A lone aspartate, the only acidic residue in the site, lay in a loop beside a leucine-rich helix on the target, a Suppressor of fused-like domain-containing protein from Branchiibius. The binder was a nanobody (VHH). Every structure and outcome described here was computed, and none was measured.

Target sequence: MGLVTRAEDFANHVDALAGKPPANVYYQNLADGTPISALVYQDVPEAGMLIGVTYGLSLLDNPAWTRGRPELLIGVRSTDHRWARAVGLLAVNLTDCPFSYGNVLNFGQPITEESAMDHFVIFAPTLLDQQDFLNVLDAPEGAPAQDVVNIAGIYPIHASEAAAINDGGMEAFWKSGADLYDVTRPPVL

Starting nanobody: DVQLVESGGGLVQPGGSLRLSCAASGDGVLIYAMGWYRQAPGKQRELVATIKFEIKIDYADSVKGRFTISRDNAKNTVYLQMNSLRPEDTAVYYCNAGTDTLEGNKGDYWGQGTLVTVSS

Numbering ran sequentially along each chain, without an antibody scheme. All substitutions were in the binder, and residues given in three-letter form belong to the target unless marked as the binder's. Each variant was built on and compared with the baseline, the best design up to that point.

The first variant changed leucine 30 to aspartate in CDR1 and leucine 102 to glycine in CDR3. The former had packed against Leu89 and Phe107, while the latter lay along helical Arg82, Arg85, Ala86 and Leu89, its backbone hydrogen-bonded to Gln28 and Arg85. The pair underperformed severely in silico and yielded no reliable pose. Removing both hydrophobic side chains probably cost too much packing, though their shares could not be separated.

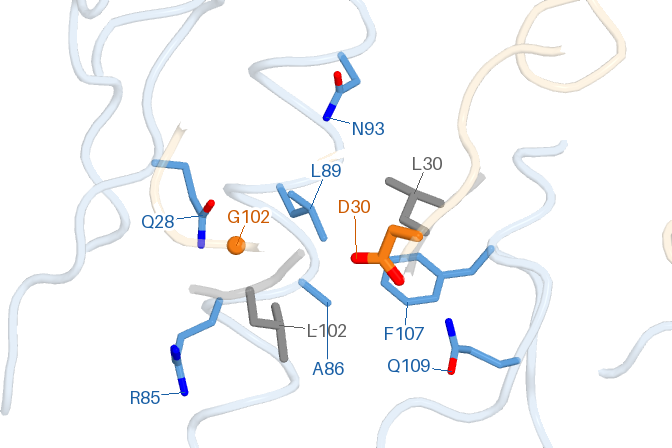
Leucine 30 to aspartate and leucine 102 to glycine, laid onto the earlier pose near Arg85, Leu89 and Phe107, with old side chains gray, new ones orange and target residues blue. Only one of the repeated predictions is pictured each time, with dashes for its possible hydrogen bonds; some don't hold up in repeat predictions, and the text doesn't count them.

Leucine 30 to glycine, at the Leu89 and Phe107 contact, was combined with lysine 52 to arginine in CDR2, where the lysine had met Cys97 and formed a salt bridge with Asp96. This variant also underperformed by a wide margin. Arginine kept both contacts and hydrogen-bonded to the Asn93 backbone, whereas glycine only grazed Phe107. Lost hydrophobic packing at position 30 was thus the likelier cause.

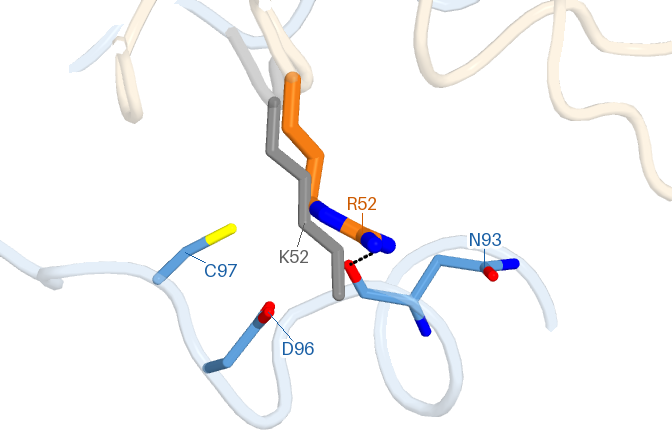
Lysine 52 to arginine, with Asn93, Asp96 and Cys97.

In CDR1, valine 29 to threonine accompanied tyrosine 32 to aspartate. The valine backbone had hydrogen-bonded to Gln109, and the tyrosine had rested on Asn93. The baseline outperformed this variant in silico. Aspartate still reached Asn93, but threonine merely brushed Phe107 and Gln109, and the backbone bond was gone. Either that loss or the exchange of a ring for a charge could have been responsible.

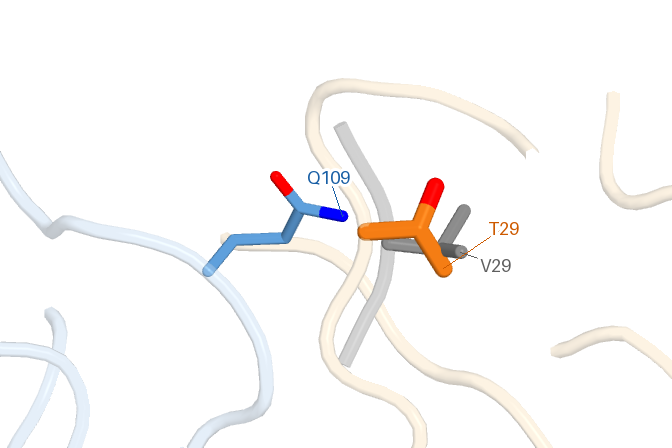
Valine 29 to threonine, with Gln109.

Phenylalanine 53 to valine altered a CDR2 residue seated among Leu90, Asn93, Leu94 and Leu105. In silico, the variant fell far below the baseline. Valine touched only Leu94 and Asn106, and the binder's Lys52 and Lys56 both left Cys97. A short, branched side chain apparently could not fill this hydrophobic hollow between helix and strand, and the surrounding loop loosened.

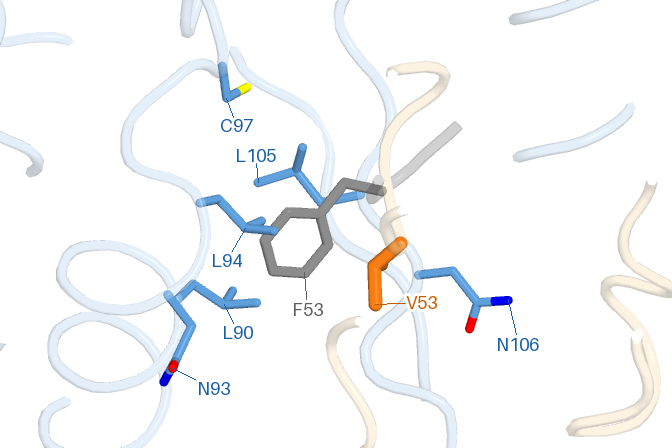
Phenylalanine 53 to valine, with Leu90, Asn93, Leu94 and Leu105.

Leucine 30 to phenylalanine and lysine 52 to tyrosine put rings where the binder had met Leu89 and Phe107, and Asp96 and Cys97, respectively. Together they underperformed. Phenylalanine retained the leucine's partners and extended to Gln109 and Ile111, while tyrosine kept only Cys97. The missing salt bridge may have outweighed the added packing, although the larger ring at position 30 was not tested alone.

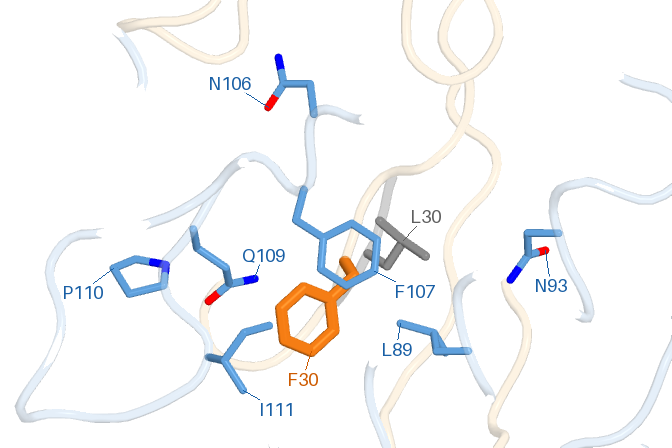
Leucine 30 to phenylalanine, with Leu89, Phe107, Gln109 and Ile111.

Tyrosine 32 to asparagine replaced only the ring that lay against Asn93. The result underperformed the baseline in silico. Asparagine stayed in contact with Asn93 and even formed a hydrogen bond to it, which suggested that a broad aromatic surface was worth more here than a small polar partner.

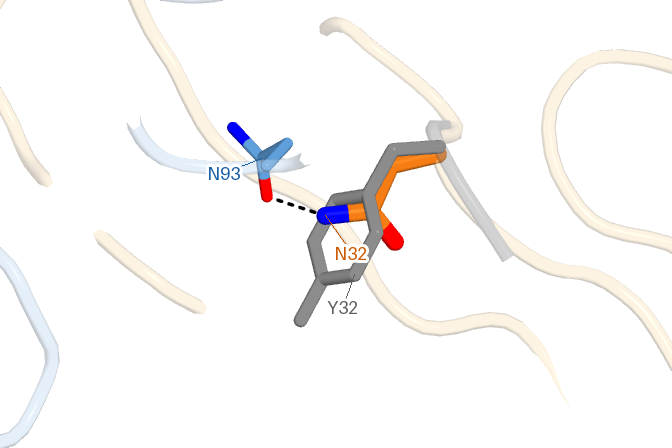
Tyrosine 32 to asparagine, with Asn93.

Glycine 28 to threonine, at a CDR1 residue whose backbone bonded to Gln109, was paired with lysine 52 to tyrosine, at the Asp96 salt bridge. This combination underperformed as well. Threonine leaned on Gln109 without the hydrogen bond, and tyrosine again contacted only Cys97. The recurrence pointed toward a need for positive charge opposite Asp96, without isolating it.

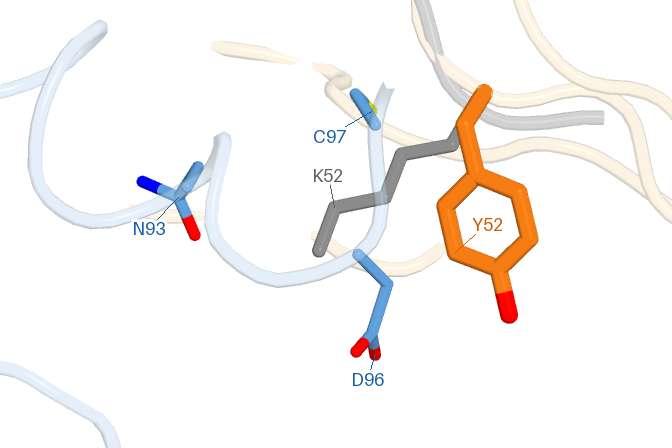
Lysine 52 to tyrosine, with Asn93, Asp96 and Cys97.

Another variant carried phenylalanine 53 to tyrosine, in the hollow lined by Leu90, Leu94 and Leu105, and aspartate 100 to glutamate, at a CDR3 residue that touched Leu89 and hydrogen-bonded to Asn93. It was outperformed by the baseline. Both new residues preserved the old contacts, and tyrosine added a hydrogen bond to the Leu90 backbone, so the contacts offered little explanation. Burying a hydroxyl or lengthening the acid may have carried a cost.

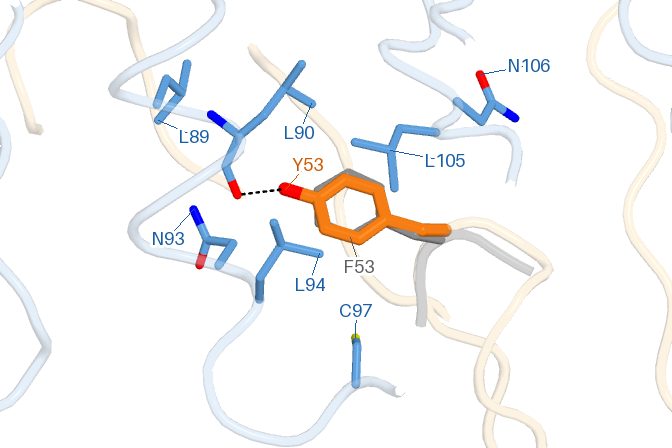
Phenylalanine 53 to tyrosine, with Leu90, Asn93, Leu94 and Leu105.

Lysine 56 to phenylalanine changed a CDR2 residue that lay over Asp96, Cys97 and Pro98 without a salt bridge. The variant outperformed in silico and became the baseline. The ring gave up Asp96, kept Cys97 and Pro98, and reached Phe99, Asn103 and Leu105. This largely nonpolar patch presumably suited a flat hydrophobic group better than a flexible, charged chain.

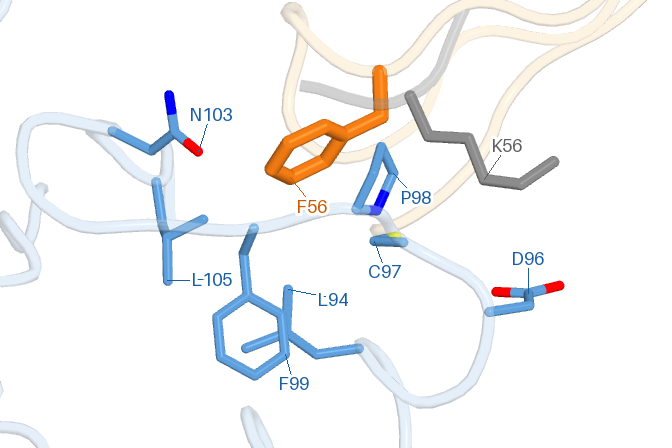
Lysine 56 to phenylalanine, with Cys97, Pro98, Phe99, Asn103 and Leu105.

On this background, glycine 28 to tyrosine was introduced with lysine 52 to serine. The glycine now barely met Gln109, and the lysine still engaged Asp96 and Cys97. The design underperformed drastically, with no dependable pose. Serine could not supply the salt bridge and tyrosine might have crowded CDR1, but neither explanation could be checked.

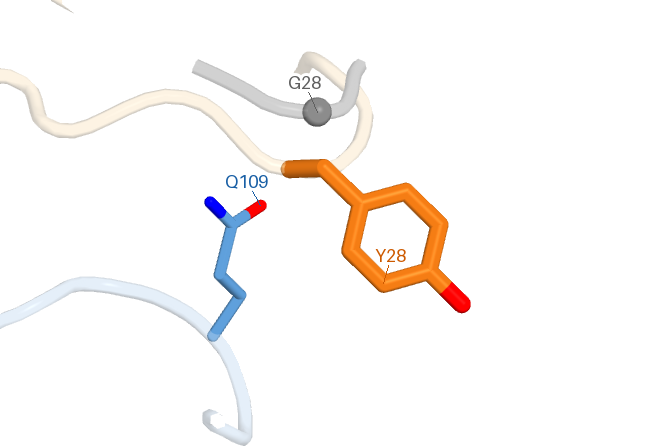
Glycine 28 to tyrosine, with Gln109.

Phenylalanine 53 to valine was then repeated on the new baseline, where the ring still contacted Leu90, Asn93, Leu94 and Leu105. Again the variant underperformed heavily, this time without a credible pose. The phenylalanine at position 56 evidently could not compensate for an underfilled hollow next to it.

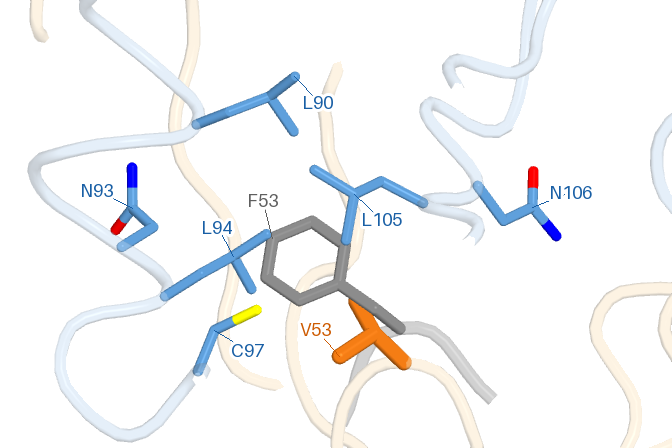
Phenylalanine 53 to valine, with Leu90, Leu94, Cys97 and Leu105.

Threonine 101 to serine removed a methyl group from a CDR3 residue that only skimmed Gln28 and Leu89. The variant was on a par with the baseline in silico and was not carried forward. Serine made the same faint contacts, so the methyl seemed to contribute little.

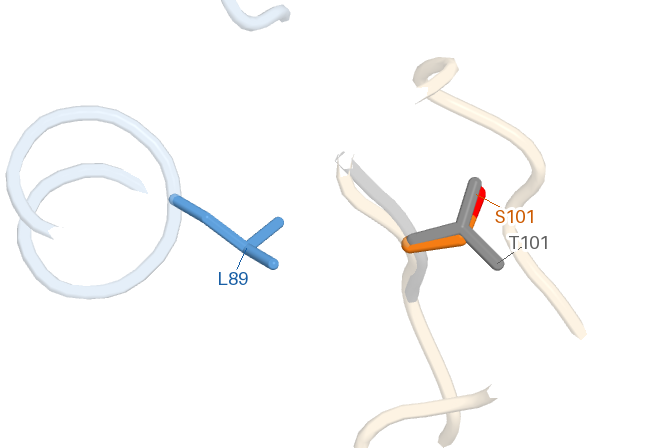
Threonine 101 to serine, with Leu89.

Leucine 30 to glutamate was the sole change in the next variant, at the contact with Leu89 and Phe107. A large underperformance followed. Glutamate left both hydrophobic partners and hydrogen-bonded to Gln109, while the backbone of the binder's Val29 lost its bond to that residue. A carboxylate appeared poorly suited to this nonpolar surface, in line with the earlier aspartate variant.

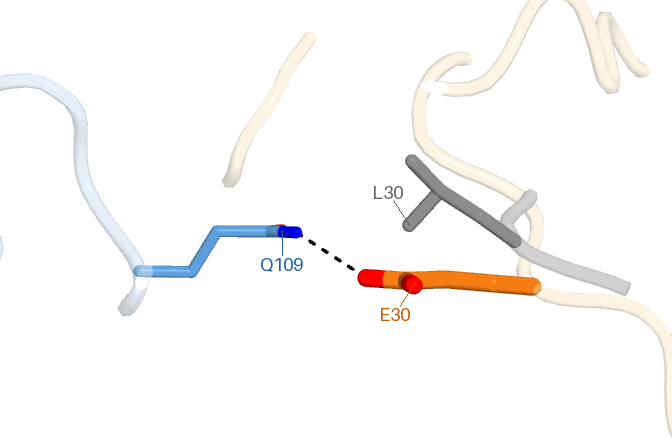
Leucine 30 to glutamate beside Gln109, with the old binder laid onto the new pose.

Phenylalanine 56 to tryptophan enlarged the ring that spanned Cys97, Pro98, Phe99, Asn103 and Leu105. The variant underperformed in silico. Tryptophan retained only Pro98, probably because the indole was too bulky to settle where the phenyl ring had fitted.

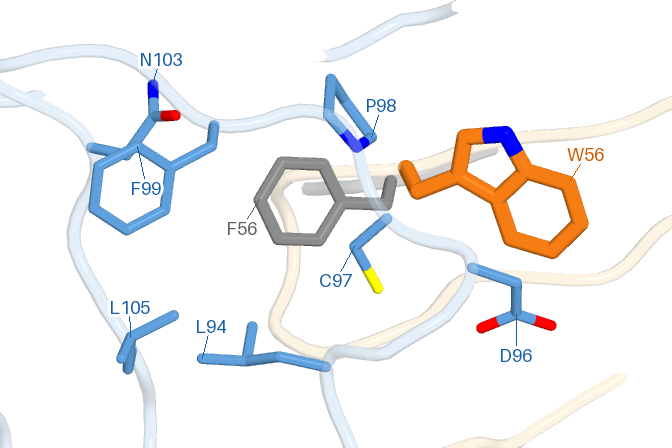
Phenylalanine 56 to tryptophan, with Cys97, Pro98, Phe99 and Leu105.

Leucine 30 to methionine was tested with tyrosine 32 to phenylalanine. The leucine had covered Leu89 and Phe107, and the tyrosine only Asn93. This pair outperformed the baseline and replaced it. Methionine lay against Phe107 and Gln109, while phenylalanine kept Asn93 and gained Leu89 and Phe107. The binder's Lys52 also bonded to the Asn93 backbone, although its Val29 lost the bond to Gln109 and its Leu102 left Leu89. A flexible chain beside a ring with no hydroxyl may have covered the hydrophobic surface better, but neither substitution could be credited alone.

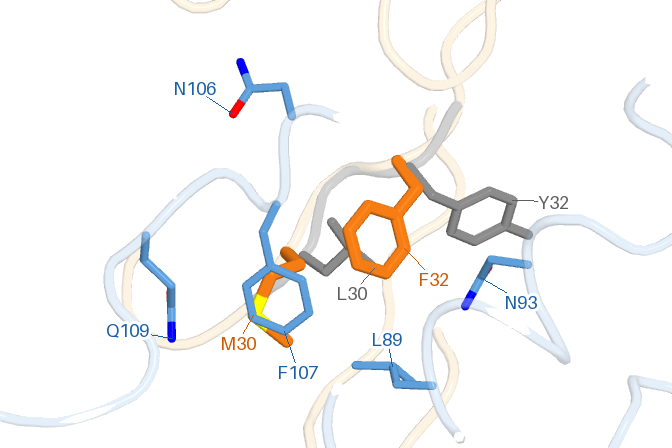
Leucine 30 to methionine and tyrosine 32 to phenylalanine, with Leu89, Asn93, Phe107 and Gln109.

Phenylalanine 32 to tyrosine and phenylalanine 56 to lysine restored two starting residues. The first ring had touched Leu89, Asn93 and Phe107, and the second the patch around Pro98 and Phe99. In silico, the reversion underperformed. Tyrosine withdrew to Asn93 alone and lysine returned to Asp96, Cys97 and Pro98, while the binder's Met30 shifted toward Leu89 and Asn93. Reduced nonpolar coverage was the probable reason, and the earlier single substitution at position 56 suggested that the lysine accounted for at least part of it.

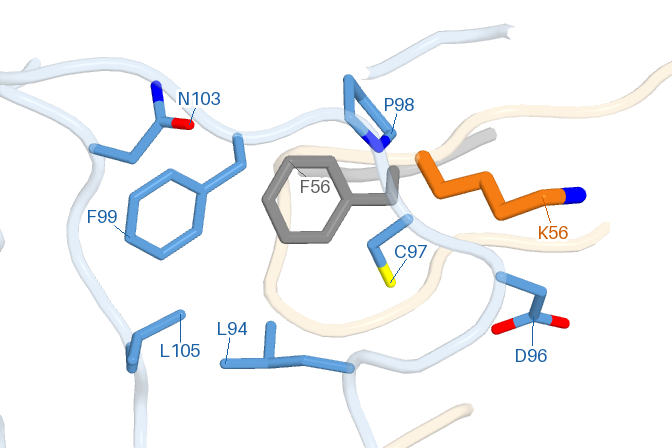
Phenylalanine 56 to lysine, with Asp96, Cys97, Pro98 and Phe99.

Phenylalanine 56 to aspartate exchanged the ring on Cys97, Pro98, Phe99, Asn103 and Leu105 for a short acid. The baseline outperformed it. Aspartate held only Cys97 and Pro98 and sat close to the negative charge of Asp96, and the binder's Phe32 lost Leu89 and Phe107. Repulsion and diminished packing both plausibly contributed.

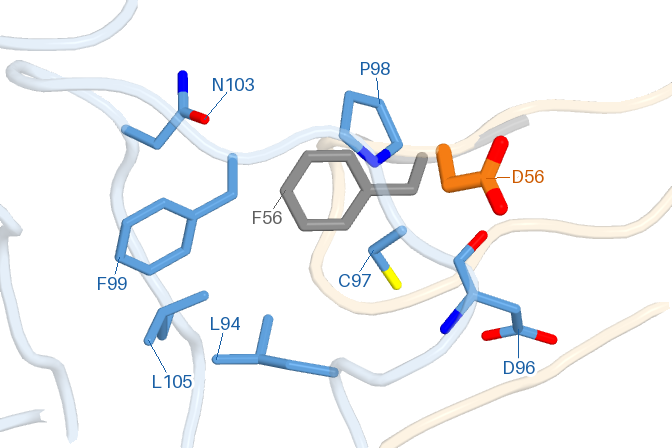
Phenylalanine 56 to aspartate, with Asp96, Cys97, Pro98 and Phe99.

The best design overall therefore carried leucine 30 to methionine, tyrosine 32 to phenylalanine and lysine 56 to phenylalanine. It outperformed the starting nanobody in silico, and its interface was predicted with confidence.

Final nanobody: DVQLVESGGGLVQPGGSLRLSCAASGDGVMIFAMGWYRQAPGKQRELVATIKFEIFIDYADSVKGRFTISRDNAKNTVYLQMNSLRPEDTAVYYCNAGTDTLEGNKGDYWGQGTLVTVSS

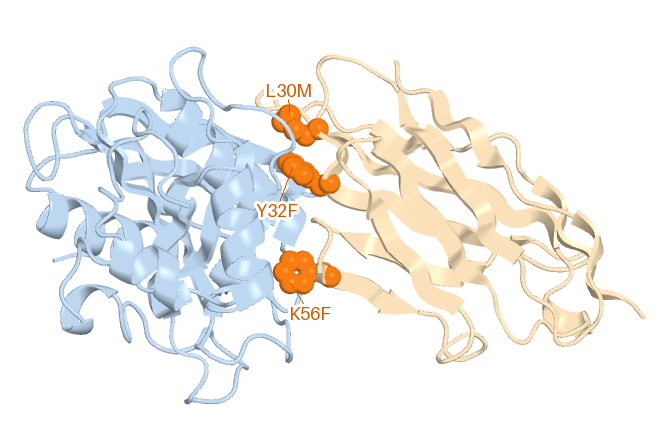
The whole final complex, with the target pale blue, the binder pale orange and side chains that differ from the start as orange spheres.

The predictions favored a binder that covered the target's nonpolar patches with closely fitting side chains. In CDR2, they preferred phenylalanine at position 53, among Leu90, Leu94 and Leu105, and at position 56, against Pro98, Phe99 and Leu105. In CDR1, they favored methionine 30 together with phenylalanine 32 over Leu89, Asn93 and Phe107. The best model also retained the binder's Lys52 opposite Asp96, its Asp100 bonded to Asn93 and its Leu102 along the helix, although these positions were only ever changed in pairs. Position 101 tolerated serine.

The predictions argued most strongly against a small side chain at position 53 or an acid at position 30. They also disfavored a small polar residue at position 32, a charge or an oversized ring at position 56 and, less certainly, loss of the positive charge at position 52. New hydrogen bonds did not make up for lost hydrophobic packing in these models.